# Shaping a nanobody against a bacterial dehydratase

The target was a putative pterin-4-alpha-carbinolamine dehydratase from Ulvibacterium. The site lay mainly along a helical surface and extended onto a neighbouring loop and strand.

Target sequence: MEKLSERTITERLEKFERWQYKDGAIEANFTFKDFREAFSMMTHIAFECEAHNHHPDWTNVYNSLKIRLNTHDAGGVTEKDFQLAHSIEEIIL

Starting nanobody: QVQLVESGGGLVQAGGSLRLSCTASGRPISDFNMAWFRQAPGKEREFLATVVGINGTLYYMDSVKGRFTISRDKGKNTVYLQMDSLKPEDTAVYYCTALENPLDMNFYWGQGTQVTVSS

The predicted pose of the binder on its target:
């Protein structure tokens, strides 16, 4: 899978209003009602990531979840990252 | 460490039912978020359902919602997948999976059990 140009990433992000291109990854922040909701959501997302064989770099602080996606083998953002971002939004939103 | 062994697969006619079992050893299933996946020939793995360890919350993917039921028996250290109204499209190898902490993404996998649904 080849990494996308920054132009292509910017164009694709027009449809992903919660995500931004930052430091070689696409990144979004989500806030949940409480930790239990965040944990349950992360659990659902984690199994979907495993189904895709593609995993985020993410950080959880209480009810807050930051998700960063890139493709390490490609050295940047690829179509797999956008596919996973779409699936994550379907789970959360 | 936990080891997972699936059983209960087999051949069934369309419209029929099967119950898959996943027995854990080494650690109690209550330590984990437990899930079922499947993989049909030539297709990617598909996540089906999970029971969240800390609160028992259930999630189902739309492809199986209403037909499949995940449950667990802590006393037998076993997770089940009850599959009803089976279709030929449900033919796959079914896998049991355990995840202790979603932040770590360390998954434990069973060996799989074959389910074949004939038309």
């Amino acid at each position: 899978m080849e990494k996308l140009s920054e132009r292509t990433i910017t164009e694709r992000l027009e449809k992903f209003e919660r995500w931004q291109y930052k430091d070689g990854a696409i990144e979004a922040n989500f806030t949940f009602k409480d930790f239990r909701e965040a944990f349950s959501m992360m659990t659902h997302i984690a199994f979907e990531c495993e189904a895709h064989n593609h995993h985020p770099d993410w950080t959880n602080v209480y009810n807050s979840l930051k998700i960063r996606l890139n493709t390490h083998d490609a050295g940047g953002v690829t179509e797999k990252d956008f596919q996973l971002a779409h699936s994550i939004e379907e789970i959360i939103l | 460490q936990v080891q997972l062994v699936e059983s209960g697969g087999g051949l069934v006619q369309a419209g029929g039912s099967l119950r898959l079992s996943c027995t854990a050893s080494g650690r109690p299933i209550s330590d984990f978020n437990m899930a079922w996946f499947r993989q049909a020939p030539g297709k990617e793995r598909e996540f089906l359902a999970t029971v969240v360890g800390i609160n028992g919350t259930l999630y189902y993917m739309d492809s199986v919602k209403g037909r499949f039921t995940i449950s667990r028996d802590k006393g037998k250290n076993t997770v089940y997948l009850q599959m009803d109204s089976l279709k030929p499209e449900d033919t796959a190898v079914y896998y049991c999976t355990a995840l202790e902490n979603p932040l770590d993404m360390n998954f434990y996998w069973g060996q799989g059990t074959q389910v074949t649904v004939s038309s």

All structures and changes in binding described here were computed, not measured. Residues are numbered sequentially along each chain, without an antibody numbering scheme, and edits always refer to the binder.

At the start, binder N33, A35, F37, F47, T50, T97, L99 and F107 surrounded the target's own F47. CDR2 lay against target F39, S40, T43 and H44, while CDR3 reached across to target W58. This nanobody served as the current lead until an edited design displaced it.

## The surroundings of target F47

The first design was N55D/L99F. In CDR2, N55 had grazed target R36 and S40, while L99 in CDR3 had rested on target F47. The modelled interface deteriorated sharply, and no reliable pose emerged. A rigid ring at 99 may have crowded the target's phenylalanine, although this design alone could not separate the edits.

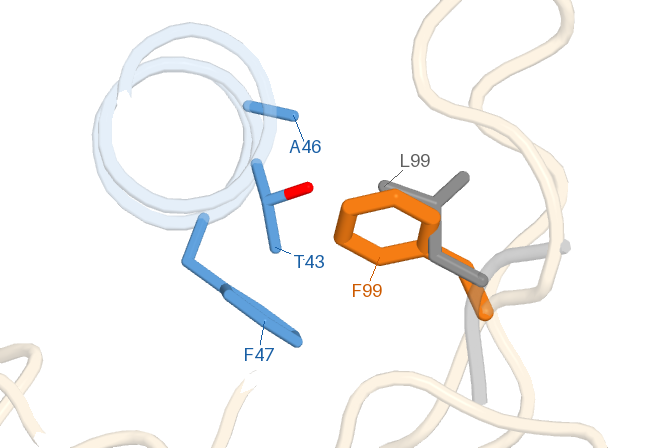
L99F is shown beside target T43, A46 and F47, with the old side chain gray, the new one orange and target residues blue. Throughout, dashed lines are the polar contacts of just the one model drawn; the discussion ignores those that don't recur across predictions.

A35P/L103F changed a CDR1 alanine touching target F47 and a CDR3 leucine touching target M42. The modelled interface deteriorated greatly, leaving the nanobody's position uncertain. Proline lacks a backbone amide hydrogen and might have disturbed the strand supporting this binding surface.

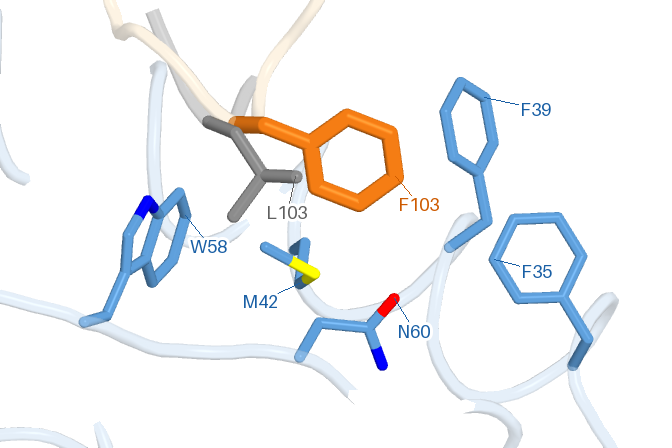
L103F is shown with target F35, F39, M42, W58 and N60.

In N33S/N55D, the CDR1 asparagine had contacted target T43 and F47, and the CDR2 asparagine had only brushed target R36 and S40. The modelled interface improved greatly, and this design became the current lead. Binder S33 retained contact with target F47, and D55 formed a salt bridge with target R36, although V52 lost target F39. Charge pairing and a smaller residue at 33 could both have helped. Because N55D was tolerated here, L99F became the likelier cause of the first design's setback.

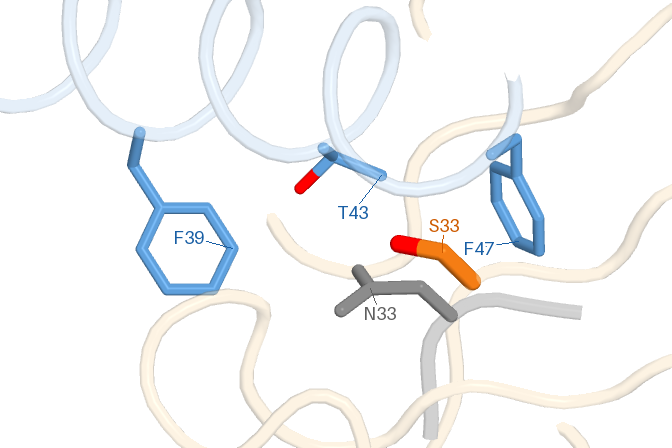
N33S is shown near target F39, T43 and F47.

## CDR3 and its neighbours along the helix

I54R/M105Q/F107D replaced three hydrophobic residues. Binder I54 had touched target F39; M105 had lain against target A46, C49, H55, P56 and W58; and F107 had covered target A46, F47 and E50. A large deterioration of the modelled interface followed, with no dependable pose. Burying polar groups was probably costly, and the new aspartate may also have repelled target E50.

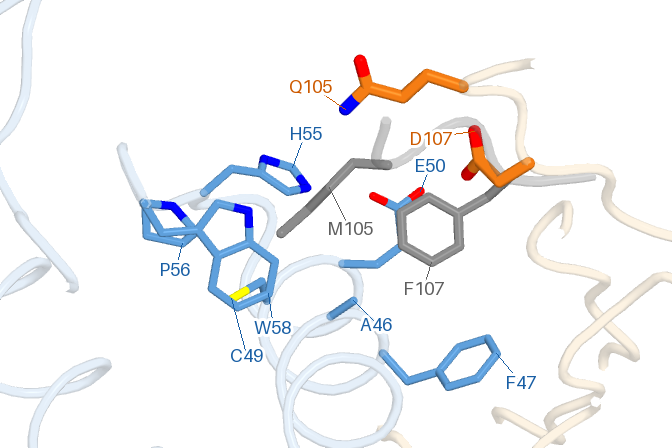
M105Q and F107D are laid onto the earlier design's pose, near target A46, F47, E50, H55 and W58.

S33Y/L99P/F107E altered three residues that had all touched target F47. The modelled interface deteriorated severely, and the nanobody could not be placed with confidence. Crowding by tyrosine, backbone strain from proline and a negative charge near target E50 were all plausible causes.

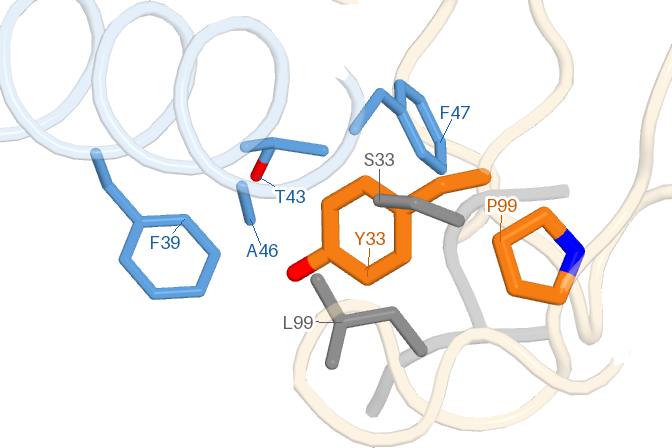
S33Y and L99P appear with target F39, T43, A46 and F47.

S33Q/F107S enlarged the serine beside target F47 and removed the ring spanning target A46, F47 and E50. The modelled interface deteriorated markedly, yielding no trustworthy pose. No charge had been added, so lost hydrophobic contact at 107 or extra bulk at 33 seemed the likelier explanation.

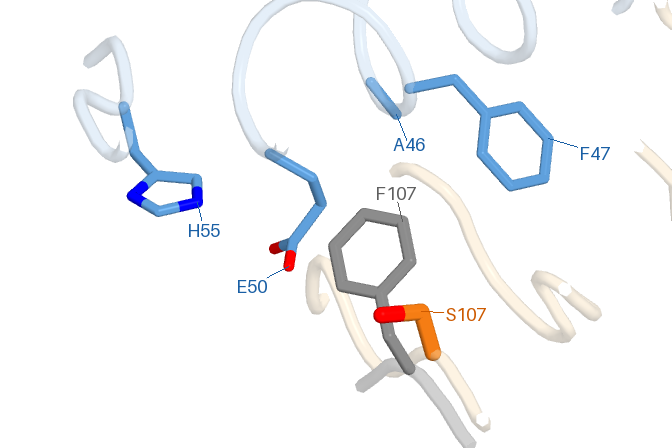
F107S appears beside target A46, F47, E50 and H55.

## The helical face from target F39 to F47

V52K/Y59W/P102L spanned two loops. Binder V52 had contacted target S40 and T43; Y59 had hydrogen-bonded to target S40 and leaned on target H44; and P102 had sat against target F39, M42 and T43. The modelled interface deteriorated. Binder K52 gained a hydrogen bond to target S40, but W59 kept only target H44, and L102 exchanged target T43 for W58. The salt bridge between binder R45 and target E50 disappeared, as did packing by binder D55 and L103, suggesting that the larger side chains had shifted the fit.

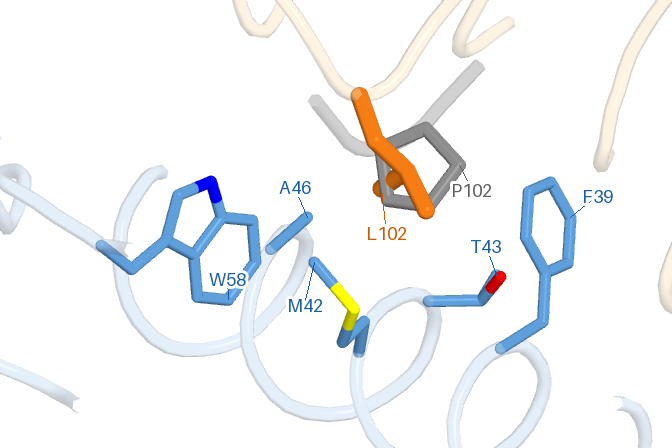
P102L is drawn with target F39, M42, T43, A46 and W58.

Y59I/N101D replaced the tyrosine at target S40 and H44, along with a CDR3 asparagine that had skimmed target F39. The modelled interface improved, and both edits entered the current lead. Binder I59 touched only target H44, and D101 made no steady contact. In the framework, E44 gained a hydrogen bond to target H52 and R45 reached target A51, while binder V52 moved from target S40 and T43 to F39. The tyrosine's hydrogen bond thus appeared dispensable, and a compact side chain may have let the nanobody settle differently.

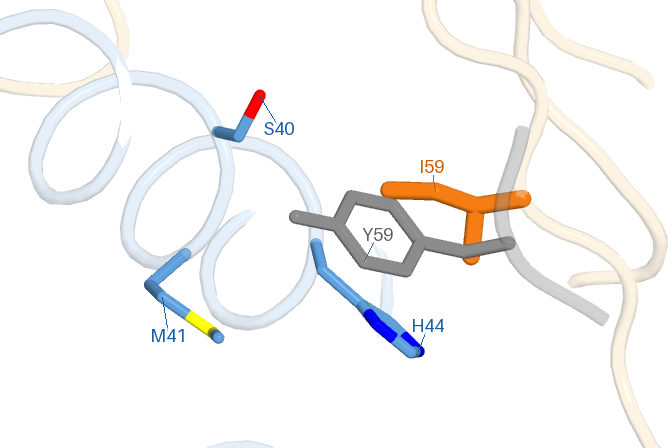
Y59I is drawn with target S40, M41 and H44.

T57V/L99P changed a CDR2 threonine in glancing contact with target S40 and the leucine against target F47. The modelled interface deteriorated steeply, and no pose was convincing. Every design replacing binder L99 had fared similarly, suggesting that leucine's shape and ordinary backbone suited this position, though no design changed it alone.

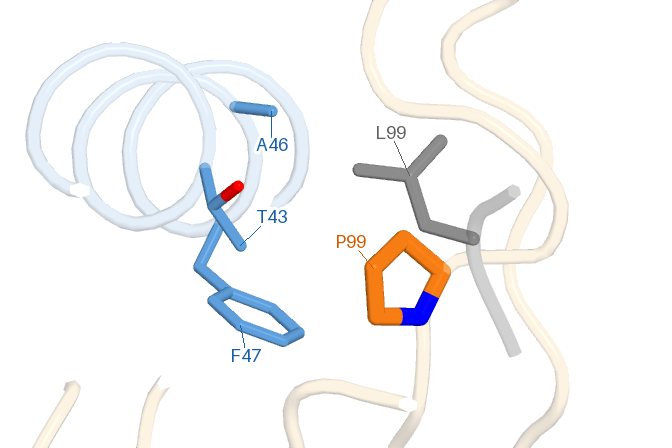
L99P is shown beside target T43, A46 and F47.

I54F/I59W put aromatic rings in place of two CDR2 isoleucines, the first against target R36 and F39 and the second against target H44. The modelled interface deteriorated. Binder F54 kept the same partners, while W59 added target M41 and a hydrogen bond to target S40. However, binder E44, M61 and L103 lost their respective contacts with target H52, H44 and N60. Local gains had apparently come at the expense of the wider fit.

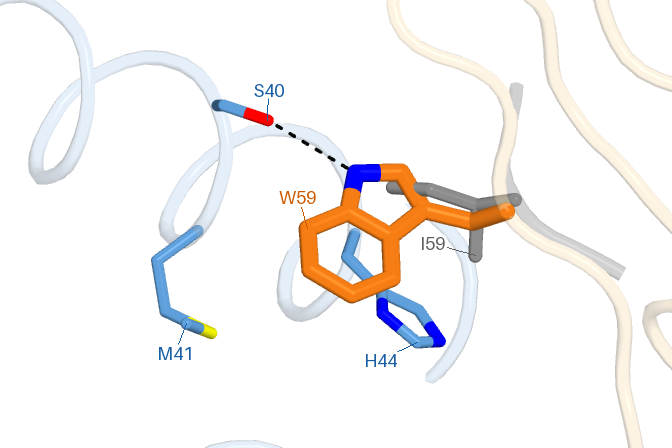
I59W is shown beside target S40, M41 and H44.

A35I/P102S edited the alanine next to target F47 and the proline against target F39, M42 and T43. The result was a large deterioration of the modelled interface, without a reliable pose. Isoleucine may have been too bulky beside target F47, or serine may have loosened CDR3 while removing nonpolar contact.

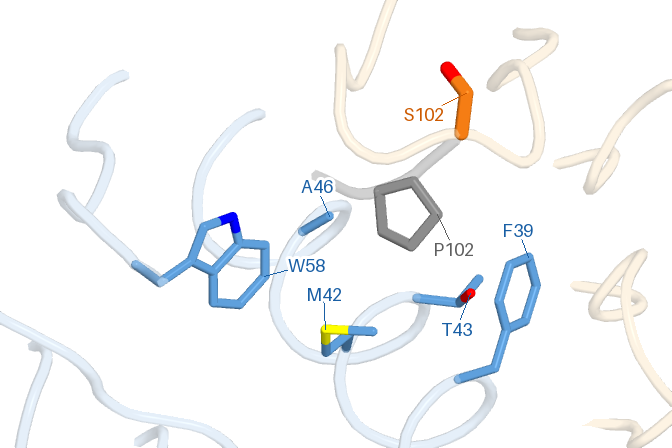
P102S is laid onto the earlier design's pose beside target F39, M42, T43, A46 and W58.

## Between the helix and the strand bearing target W58

In G53S/M105L/N106D, only the methionine had made steady contacts, with target A46, H55, P56 and W58. The modelled interface improved, making this design the current lead. Binder L105 kept those partners, S53 lightly touched target F39, and D106 had no steady partner. Binder L103 now lay against target W58 and formed a backbone hydrogen bond with it, and V52 regained target T43. The less flexible leucine might have helped align CDR3 with the strand, but the credit could not be divided among the edits.

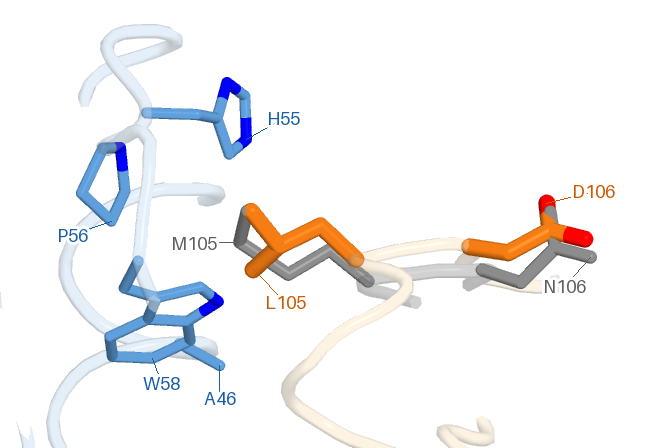
M105L and N106D appear with target A46, H55, P56 and W58.

P102F/L103M changed two residues whose backbones had hydrogen-bonded to target W58. The proline had also touched target F39, M42 and T43, and the leucine target M42, W58, T59 and N60. The modelled interface deteriorated. Binder F102 kept its contacts and added packing against target A46 and W58, but M103 had no steady contact, and L105 lost target A46 and P56. The large ring probably displaced its neighbours in the loop.

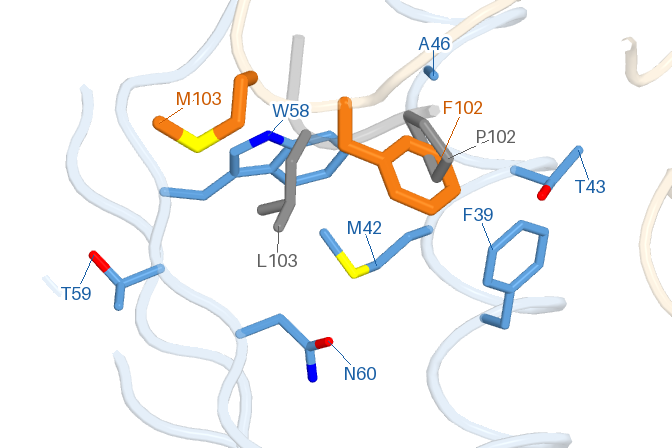
P102F and L103M appear with target F39, M42, T43, A46, W58, T59 and N60.

## Across the three binding loops

A35M/T50S/D55N altered two residues bordering target F47 and restored asparagine where aspartate had met target R36. The modelled interface deteriorated greatly, and the binding geometry was uncertain. As with A35I, a larger residue at 35 may have crowded target F47. Losing the threonine methyl group or the charge near target R36 could have added to the cost.

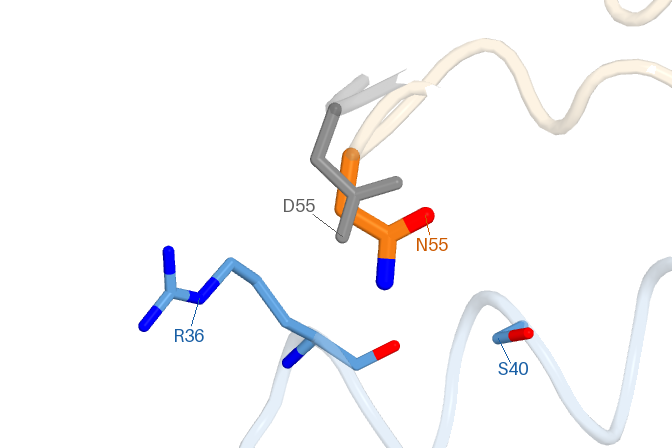
D55N is laid onto the earlier design's pose near target R36 and S40.

Before S53E/I54T/L103F, the serine had grazed target F39, the isoleucine had touched target R36 and F39, and the leucine had linked target M42 with the strand. The modelled interface deteriorated with these edits. Binder E53 remained peripheral, T54 lost target R36, and E44 lost its bond to target H52. Binder F103 reached target F35 and F39 but gave up target W58 and T59, including the backbone hydrogen bond. Leucine seemed better shaped to hold the loop against the strand.

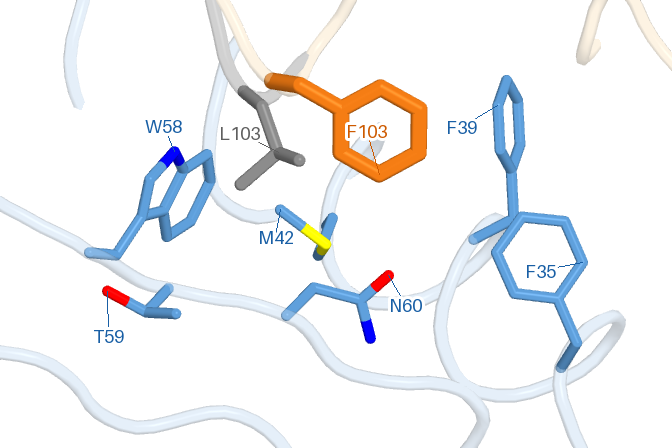
L103F is drawn among target F35, F39, M42, W58, T59 and N60.

S33H/V52T/P102K changed one residue in each CDR. The serine had touched target F47, the valine target F39 and T43, and the proline target F39, M42, T43 and W58. The modelled interface deteriorated sharply, with no credible pose. Histidine may have overfilled position 33, while threonine and lysine brought polar groups toward a largely nonpolar patch.

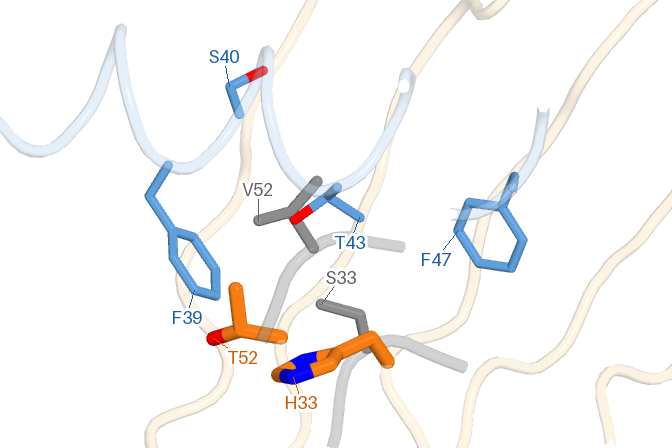
S33H and V52T are drawn with target F39, S40, T43 and F47.

I59Q/L105Y/F107A replaced the isoleucine on target H44, the leucine among target A46, H55, P56 and W58, and the ring over target A46, F47 and E50. The modelled interface deteriorated greatly. Binder Q59 retained target H44, and Y105 hydrogen-bonded to the backbone of target P56 but lost target A46. Binder A107 reached only target E50, and the framework lost hydrogen bonds to target E50 and H52. Every design lacking F107 had fared far worse than its lead, suggesting that the ring mattered, although other edits always accompanied its removal.

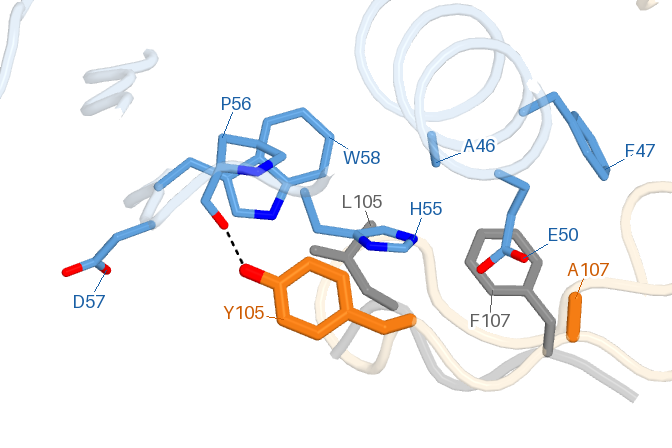
L105Y and F107A are shown with target A46, F47, E50, H55, P56 and W58.

## The interface as a whole

The best design overall carried N33S/G53S/N55D/Y59I/N101D/M105L/N106D. Its modelled interface had improved greatly over the start and was predicted with confidence.

Final nanobody: QVQLVESGGGLVQAGGSLRLSCTASGRPISDFSMAWFRQAPGKEREFLATVVSIDGTLIYMDSVKGRFTISRDKGKNTVYLQMDSLKPEDTAVYYCTALEDPLDLDFYWGQGTQVTVSS

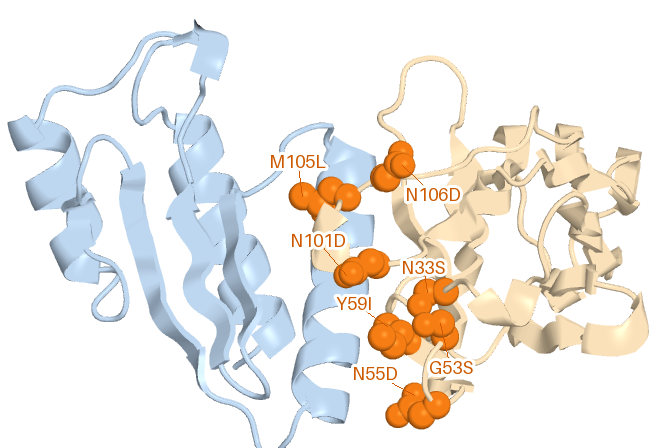
The final complex is shown with the target pale blue, the binder pale orange and side chains that differ from the start as orange spheres.

The predictions favored a close, mostly hydrophobic enclosure for target F47, with small binder residues at 33 and 35 alongside F37, F47, T50, L99 and F107. In CDR3, they favored proline at 102 and leucines at 103 and 105, which covered the region between helix and strand while the backbone at 102 and 103 hydrogen-bonded to target W58.

In CDR2, the preferred designs had aliphatic side chains at 52, 54 and 59, and aspartate at 55 near target R36. Framework E44, R45 and W109 supplied hydrogen bonds to target H52 and E50. Contacts did not explain any contribution from binder D101 or D106.

Because edits always came in groups, these preferences remained inferences. The predictions disfavored designs that added bulk at 33 or 35, replaced L99, P102 or F107, or put aromatic rings at 54, 103 or 105 or tryptophan at 59. Larger side chains often gained contacts of their own while contacts elsewhere were lost.